# Designing an antibody against a bacterial response regulator

This site on a bacterial response regulator poses a mixed chemical problem. Acidic side chains, which are costly to strip of water, lie on a helical surface beside a histidine and several nonpolar residues that favor burial. A binder, here an antibody Fv, has to accommodate both.

Target sequence: MATKLLLVEDDDDVREVLTLALHLDSEIHLTTYNSGEAALSDIKKRRLAFDIALLDYRLPGMTGIELHKELRRLPACSNLATVIITASLGKEYVALFQAENIAGLIPKPFDVLSVASELRALTQTRRPKEASIKWLTSKMRTSS

Starting design: VH: EVQLLESGGGLVQPGGSLRLSCAASGFTFEDHDMNWVRQAPGKGLEWVSSIKDDSETIYYADSVKGRFTISRDNSKNTLYLQMNSLRAEDTAVYYCAGSDRVIQVFVWGQGTTVTVSS VL: DIQMTQSPSSLSASVGDRVTITCRSSQRIYLFLNWYQQKPGKAPKLLIFVVIKLQSGVPSRFRGSGSETDFTLTISGLQPEDSATYYCQQFRRQPLTFGGGTKVEIK

Predicted starting complex, target first:
């Protein structure tokens, strides 16, 4: 069963590398956008549905949290599990993410090759009523 | 089984023209990017041209730009390369190659030989 | 254009040896790199894709590594059938470009 995954990332390099890594996973159906506004407009127009959203926290014009909240208002995305990619990991951000019912966090920098399997695991386990934020594992790749 | 079968190679004089064809089977042709890659005798692989699955997004190596035209007919599962103003340095085995639109790994045909000599 | 520099251009090694082939890009290509094996008179065949992923049917003695600009193909326990020319290929940006090739011969 294919997992419908939404990626919203404004950085072209990050988006393209994530697209490559996620495409390697045959159980993921990926849809990508380079802004929150483009995502909302197209998702509403085409009535698209997703199981997971992978959102950069800092997007032009809005945050990934603001985008998450807008997506959850759409009928096809009311049960969306949102994972935030962020360099902002202080306690105040974690508390904000938990209050907004974010399903997981990916701290920057991260190992893009492990992300697909970790994201699919979120949808294969029914989210409990009292869900806690899942810290997804990241691994530094050594630059040469 | 995926098959890519090139044809249309041969001997031609400098300044002449040839049209290469590549018949594809065993995969959904219209969902793949298509490519030509050549290999001169005793030399390495040189990418020549690509055409995306939309049949409109096209790229050429500088060495062939303006002389070669890539095209595809998705209804016939066929890739083409029109080669005009041929030069001796175009002498090579020409491979047809299909690729996924995201991970551009090549699945290769057998090649067809083009010899340009006076 | 992204230039791919492959080294060595040729090497000679004995059965059982560990050989290393390197490929360096002129620009960052992250993980957008494949390796091909070509035997004389044959079309190239995919060996490794996305730096590290072994194509189905390729023996585990082949291993890819690297990222960004520096990449390595390693053959651990060289076999006679590994005598071939090996090419890296980047797919980060058009035009898609190949390394110059590394010819591996058995002593």
């Amino acid at each position: 069963m294919a997992t419908k995954l939404l990626l919203v990332e404004d950085d072209d390099d990050v988006r393209e590398v994530l697209t490559l890594a996620l495409h390697l996973d045959s159980e993921i159906h990926l849809t990508t956008y380079n802004s929150g506004e483009a995502a909302l407009s197209d998702i509403k127009k085409r009535r698209l549905a997703f199981d997971i959203a992978l959102l950069d926290y800092r997007l032009p014009g809005m945050t990934g949290i603001e985008l998450h909240k807008e997506l959850r208002r759409l009928p096809a995305c009311s049960n969306l599990a949102t994972v935030i990619i962020t360099a902002s990991l202080g306690k105040e951000y974690v508390a904000l993410f938990q209050a907004e019912n974010i399903a997981g966090l990916i701290p920057k920098p991260f190992d893009v090759l492990s992300v697909a399997s970790e994201l699919r695991a979120l949808t294969q386990t029914r989210r409990p009523k009292e869900a806690s934020i899942k810290w997804l594992t990241s691994k530094m790749r050594t630059s040469s | 089984e995926v098959q890519l079968l090139e044809s249309g190679g041969g001997l031609v004089q400098p300044g002449g023209s040839l049209r290469l064809s590549c018949a594809a089977s065993g995969f959904t042709f219209e969902d793949h990017d298509m490519n030509w890659v050549r290999q001169a005798p005793g030399k390495g692989l040189e990418w020549v041209s690509s055409i995306k699955d939309d049949s409109e997004t096209i790229y050429y190596a500088d060495s062939v730009k303006g002389r070669f035209t890539i095209s595809r007919d998705n209804s016939k599962n066929t890739l083409y390369l029109q080669m005009n103003s041929l030069r001796a340095e175009d002498t090579a085995v020409y491979y047809c190659a299909g690729s996924d639109r995201v991970i551009q790994v090549f699945v290769w045909g057998q090649g067809t030989t083009v010899t340009v000599s006076s | 254009d992204i230039q791919m520099t492959q080294s060595p251009s040729s090497l000679s090694a004995s059965v059982g040896d560990r050989v290393t082939i390197t490929c360096r890009s002129s620009q960052r290509i992250y993980l957008f790199l494949n390796w091909y094996q070509q035997k004389p008179g044959k079309a190239p065949k995919l060996l490794i894709f996305v730096v590290i992923k072994l194509q189905s049917g390729v023996p585990s003695r082949f291993r890819g590594s690297g990222s960004e600009t520096d990449f390595t193909l390693t053959i651990s326990g060289l076999q006679p059938e590994d005598s071939a020319t090996y090419y890296c290929q980047q797919f980060r940006r058009q035009p898609l470009t190949f390394g110059g090739g590394t010819k591996v011969e058995i002593k």

All structures and binding effects described here are inferred by computation, not observed in experiments. Numbering runs sequentially along each chain. Antibody residues are marked heavy or light; unmarked residues belong to the target.

In the starting model, the light chain covers Asp13, Glu16, Val17, Leu20, Leu24, Val112 and Leu113, while CDR-H3 meets Leu20, His23 and Leu24. Each variant is built on and compared with the baseline, the best design so far, which changes only where stated.

## 1. Light F32V

With light F32V, computed binding goes down sharply. Light Phe32, in CDR-L1, rests against Glu16, Val17 and Leu20, whereas the valine variant cannot be placed reliably. A short, branched side chain probably cannot cover the same surface as the flat ring.

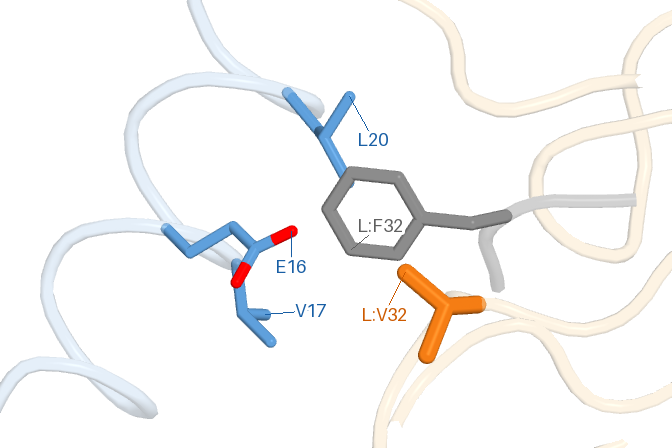
Light F32V beside Glu16, Val17 and Leu20, with the old side chain gray, the new one orange and target residues blue. In every panel, a dashed line is a polar contact in that particular model; some don't hold up in repeat predictions, and the text doesn't count them.

## 2. Heavy D100Y

Heavy D100Y brings a large drop in computed binding. Heavy Asp100, in CDR-H3, touches His23 and hydrogen-bonds to it; with tyrosine, no dependable complex emerges. The bulky ring may be a poor substitute for a compact acceptor.

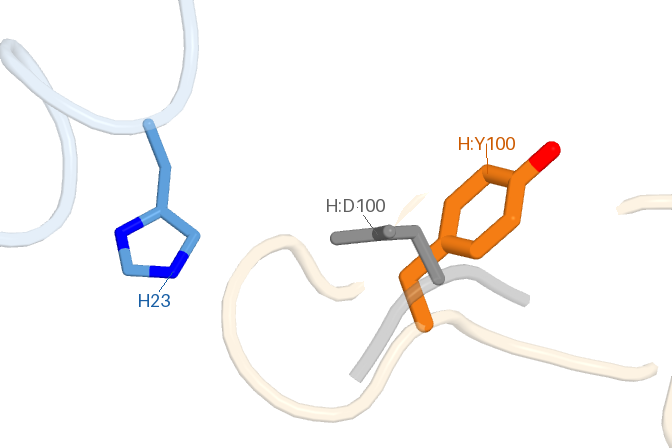
Heavy D100Y near His23.

## 3. Heavy V102A and light F32L

When heavy V102A accompanies light F32L, computed binding falls steeply. The position of the antibody becomes uncertain. Alanine shortens the CDR-H3 side chain lying against His23, and leucine stays nonpolar but lacks the ring of light Phe32. Either could be responsible.

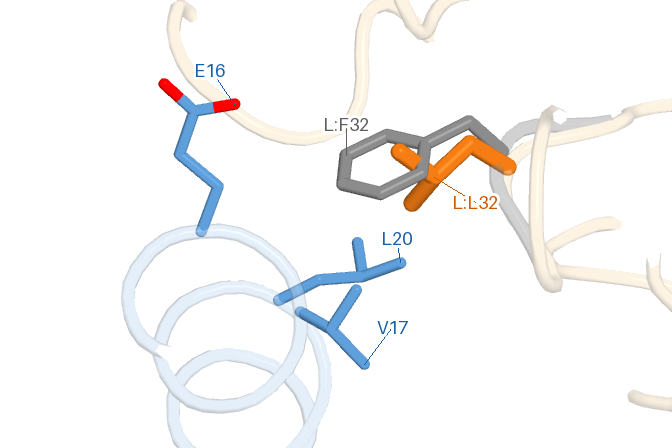
Light F32L with Glu16, Val17 and Leu20, the variant overlaid on the earlier pose.

## 4. Light F32N

Light F32N sends computed binding far down. The ring's contacts with Glu16, Val17 and Leu20 give way to an unresolved interface. Asparagine is small and polar, and presumably makes a poor neighbor for the two nonpolar residues.

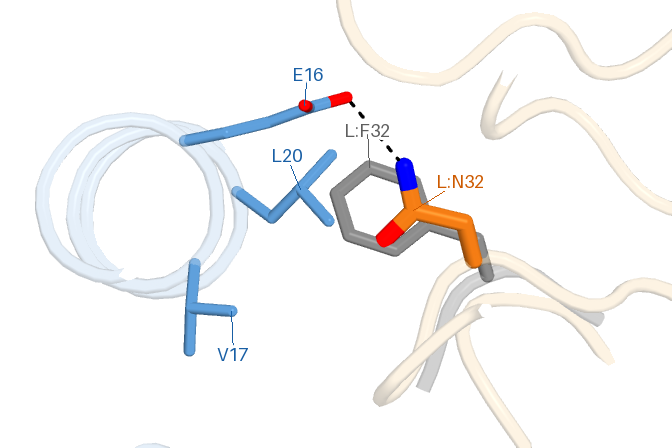
Light F32N beside Glu16, Val17 and Leu20.

## 5. Heavy Q104I and light Y30L

Computed binding goes up with heavy Q104I and light Y30L, and both enter the baseline. In CDR-L1, light Leu30 keeps the tyrosine's contacts with Asp13 and Val17 but not its hydrogen bond to Asp13. The antibody shifts, and light Arg28 forms a salt bridge with Asp13, perhaps compensating. Heavy Ile103 and light Val50 leave Leu24, and light Leu31 leaves Leu113. Heavy position 104, in CDR-H3, makes no lasting contact in either form, but its contribution cannot be excluded.

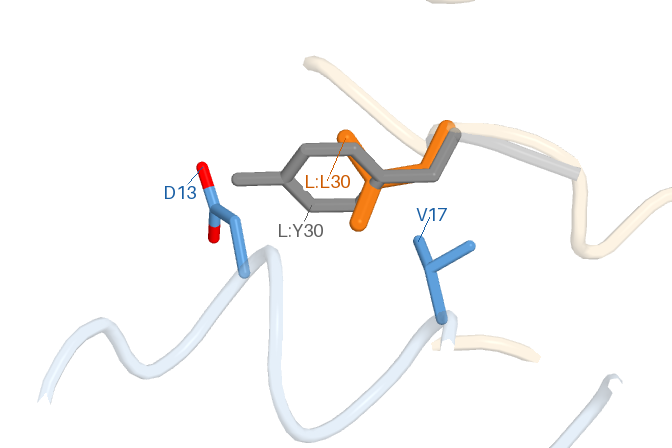
Light Y30L with Asp13 and Val17, the old binder overlaid on the new pose.

## 6. Heavy D100K and light R28L

Pairing heavy D100K with light R28L lowers computed binding greatly. No credible arrangement remains. Lysine cannot accept a hydrogen bond from His23 as aspartate can, and leucine cannot form a salt bridge with Asp13, so the damage may come from either chain.

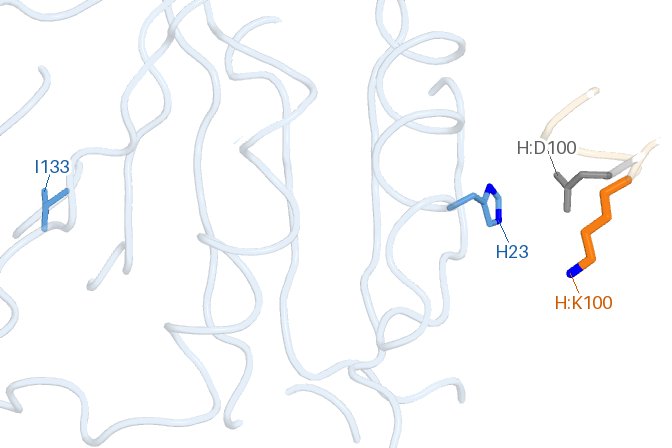
Heavy D100K with His23 and Ile133.

## 7. Heavy I103L and light R92E

Heavy I103L together with light R92E makes computed binding plunge. Heavy Ile103, in CDR-H3, lies against Leu20 and His23, while light Arg92, in CDR-L3, bridges Asp13 and Glu16; the variant has no reliable placement. Repulsion between the new glutamate and those acids is the likelier cause, although neither change is isolated.

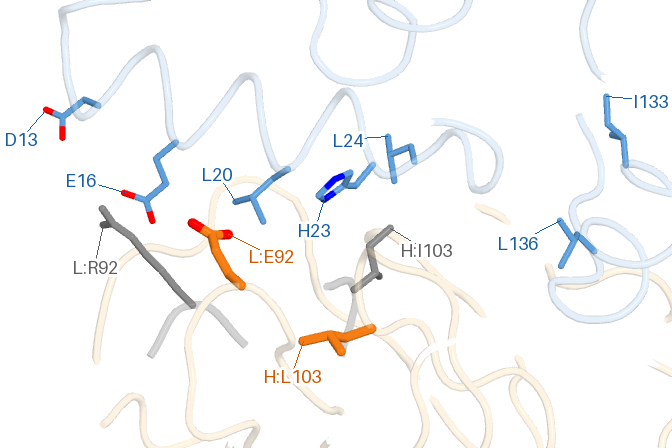
Light R92E and heavy I103L with Asp13, Glu16, Leu20, His23 and Leu24.

## 8. Heavy F106R and light L31V

Heavy F106R and light L31V raise computed binding, and both are carried forward. In CDR-L1, light Leu31 rests on Val112, whereas valine only grazes Val17, Leu20 and Val112. The antibody moves, bringing light Arg92 snugly against Glu16. Neither residue at heavy 106, in CDR-H3, consistently reaches the target, so the gain may reflect a better overall seating, with credit unassigned.

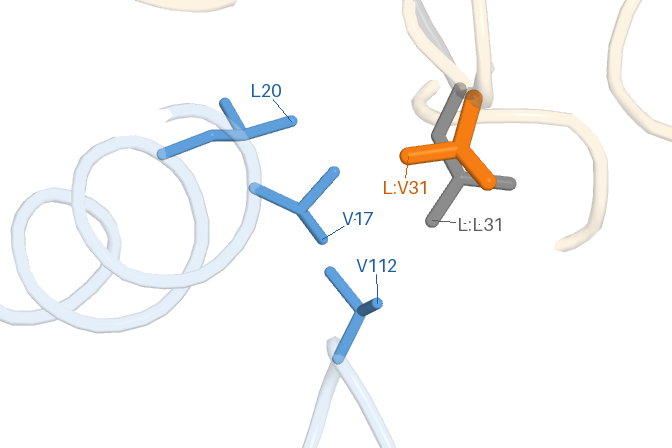
Light L31V beside Val17, Leu20 and Val112.

## 9. Heavy R101N and light V31I

After heavy R101N and light V31I, computed binding is much lower. In the baseline, heavy Arg101 of CDR-H3 lies against His23 and Ser26 and hydrogen-bonds to the backbone of Asp25 and Ile28. Asparagine merely brushes His23. Light Ile31 makes fuller contact with Val17, Leu20 and Val112, but the antibody shifts and light Arg92 fits less closely against Glu16. Losing the long hydrogen-bond donor plausibly matters, though the isoleucine may also contribute.

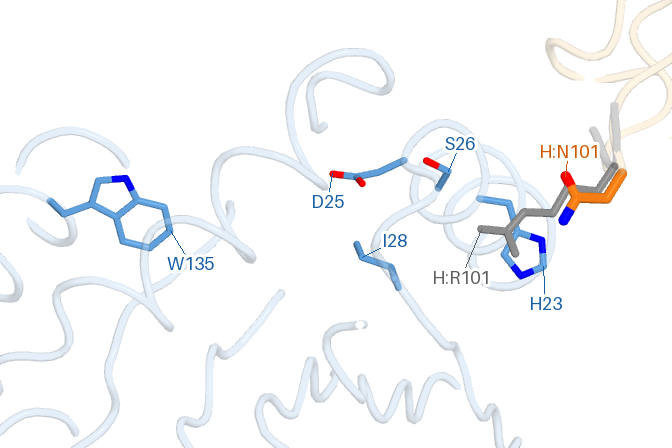
Heavy R101N with His23, Asp25, Ser26 and Ile28.

## 10. Heavy T28S

Heavy T28S leaves computed binding essentially unchanged and is not retained. The pose moves, but this CDR-H1 position has no persistent target contact with or without its methyl group.

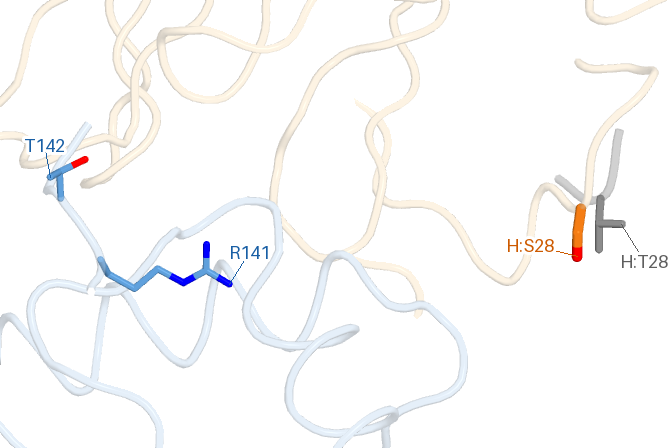
Heavy T28S with Arg141 and Thr142.

## 11. Light F32Y

Computed binding goes down steeply with light F32Y. Light Phe32 now lies against Glu16 and Leu20, and adding just a hydroxyl leaves the complex ill-defined. Aromaticity is evidently insufficient; the site may lack room or a partner for the polar tip.

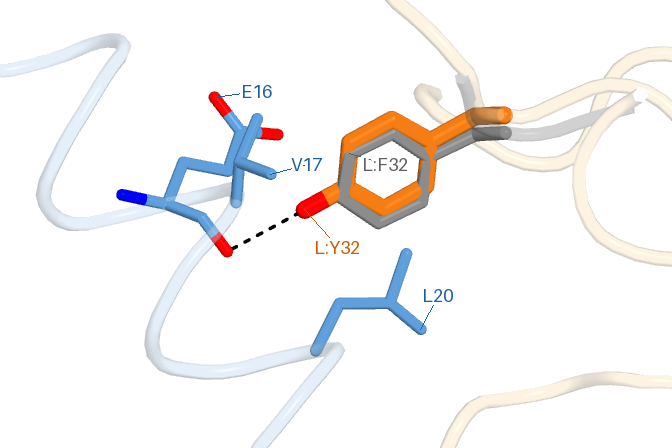
Light F32Y beside Glu16, Val17 and Leu20.

## 12. Heavy I103G

With heavy I103G, computed binding goes up, and the glycine joins the baseline. Heavy Ile103 no longer touches the target consistently, nor does its replacement. The antibody shifts so that heavy Val102 gains Leu24, while heavy Arg101 loses its hydrogen bond to the Asp25 backbone. Glycine's small size and flexibility may let CDR-H3 settle more favorably.

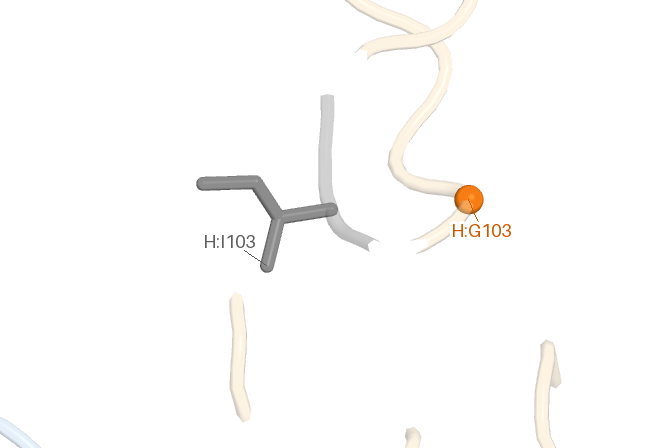
Heavy I103G, the old binder overlaid on the new pose, with no target residue close enough to draw.

## 13. Light F32R and light F91Y

Light F32R combined with light F91Y cuts computed binding severely. Light Arg32 keeps contact with Leu20 and forms a salt bridge with Glu16, which light Leu30 now touches. However, light Arg93 in CDR-L3 loses its own bridge to Glu16. In the same loop, light Tyr91 only skims Leu20, where phenylalanine sat firmly, and heavy Val102 also leaves Leu20. Together, the changes seem to swap one salt bridge for another while weakening nonpolar contact.

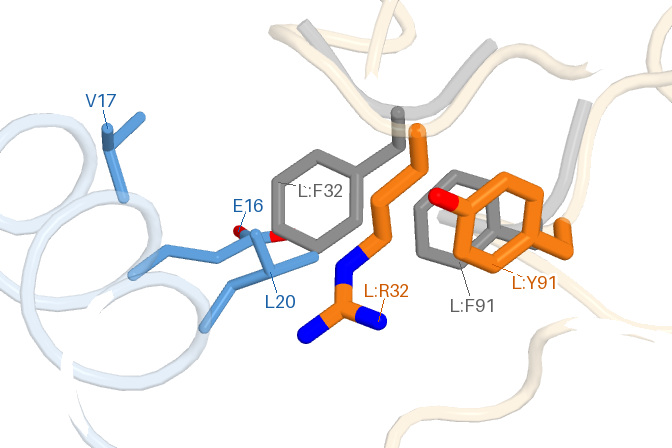
Light F32R and light F91Y with Glu16, Val17 and Leu20.

## 14. Light R28K and light L30K

A large fall in computed binding follows light R28K and light L30K. Light Lys28 fails to maintain the arginine's bridge to Asp13. Light Lys30 keeps the leucine's contacts with Asp13 and Val17, adding salt bridges to Asp13 and Glu16 and a hydrogen bond to the Asp13 backbone. The new contacts alone do not explain the result; the lost bridge or the cost of burying charge beside Val17 might.

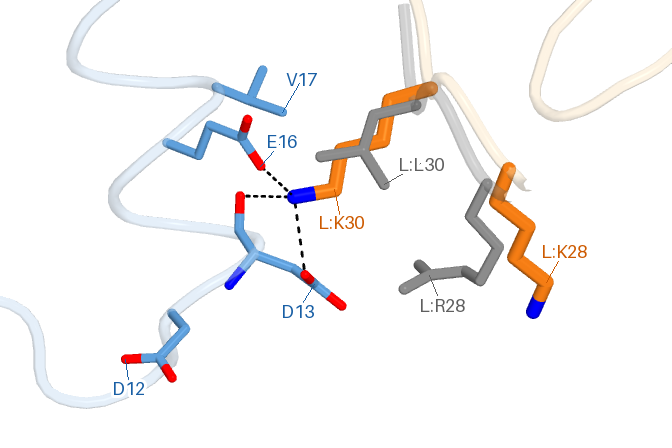
Light L30K and light R28K with Asp12, Asp13, Glu16 and Val17.

## 15. Light R28I

Light R28I lowers computed binding, plainly but less drastically. The salt bridge to Asp13 disappears, and isoleucine finds no stable contact. Since lysine also misses this bridge, arginine's reach and broad charged group probably both matter.

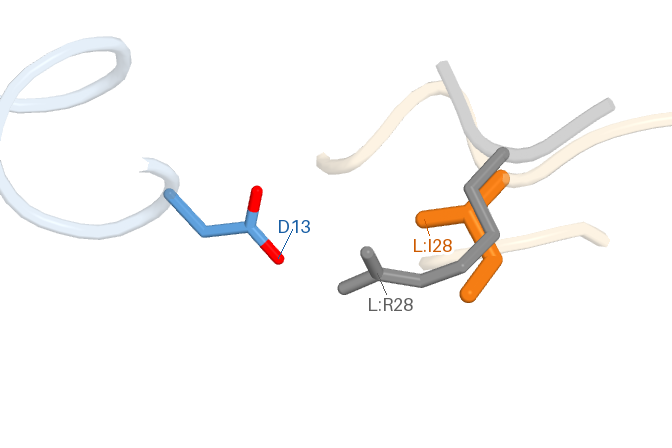
Light R28I near Asp13.

## 16. Heavy V102S and light R92N

With heavy V102S and light R92N, computed binding goes far down. The antibody can no longer be positioned with confidence. Serine replaces a nonpolar side chain touching Leu20, His23 and Leu24, and asparagine removes the charge bridging Asp13 and Glu16. Either loss could account for the fall.

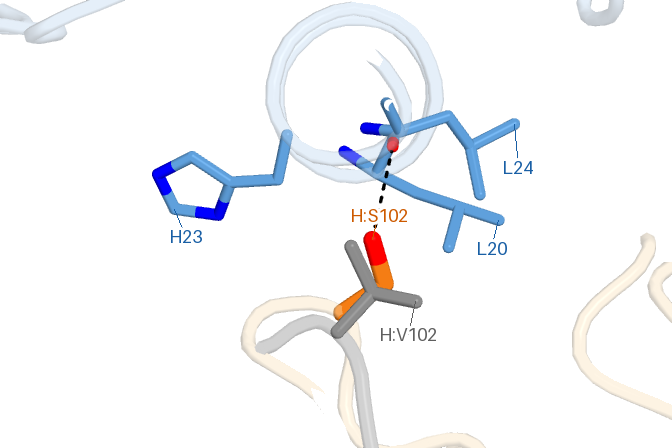
Heavy V102S beside Leu20, His23 and Leu24.

## The final design and what the site favors

Variant 12 is the best overall, carrying heavy I103G, Q104I and F106R with light Y30L and L31V. Its computed binding is far above that of the start, and its interface is predicted with confidence.

Final design: VH: EVQLLESGGGLVQPGGSLRLSCAASGFTFEDHDMNWVRQAPGKGLEWVSSIKDDSETIYYADSVKGRFTISRDNSKNTLYLQMNSLRAEDTAVYYCAGSDRVGIVRVWGQGTTVTVSS VL: DIQMTQSPSSLSASVGDRVTITCRSSQRILVFLNWYQQKPGKAPKLLIFVVIKLQSGVPSRFRGSGSETDFTLTISGLQPEDSATYYCQQFRRQPLTFGGGTKVEIK

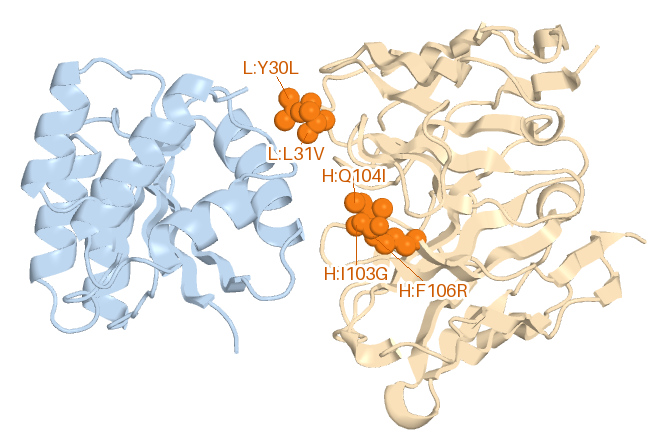
The final complex, with the target pale blue, the binder pale orange and side chains that differ from the start as orange spheres.

The predictions favor a nonpolar center with arginines at its edges. Leu20 is covered by light Phe32, Phe91 and Val50 and by heavy Val102, which also meets His23 and Leu24. Light Leu30 and Val31 contact Val17, while light Val50, Ile52 and Lys53 of CDR-L2 contact Leu113. At the acidic edge, light Arg28 pairs with Asp13, light Arg93 with Glu16, and light Arg92 with both. At the other edge, heavy Arg101 hydrogen-bonds to His23 and the backbone of Ser26 and Ile28.

Single changes most directly support phenylalanine at light 32, arginine at light 28, glycine at heavy 103 and, in the starting design, aspartate over tyrosine at heavy 100. Paired changes argue more tentatively against shrinking heavy Arg101 or Val102, removing the charge of light Arg92, or introducing polar groups around Val17 and Leu20, even where they form new salt bridges.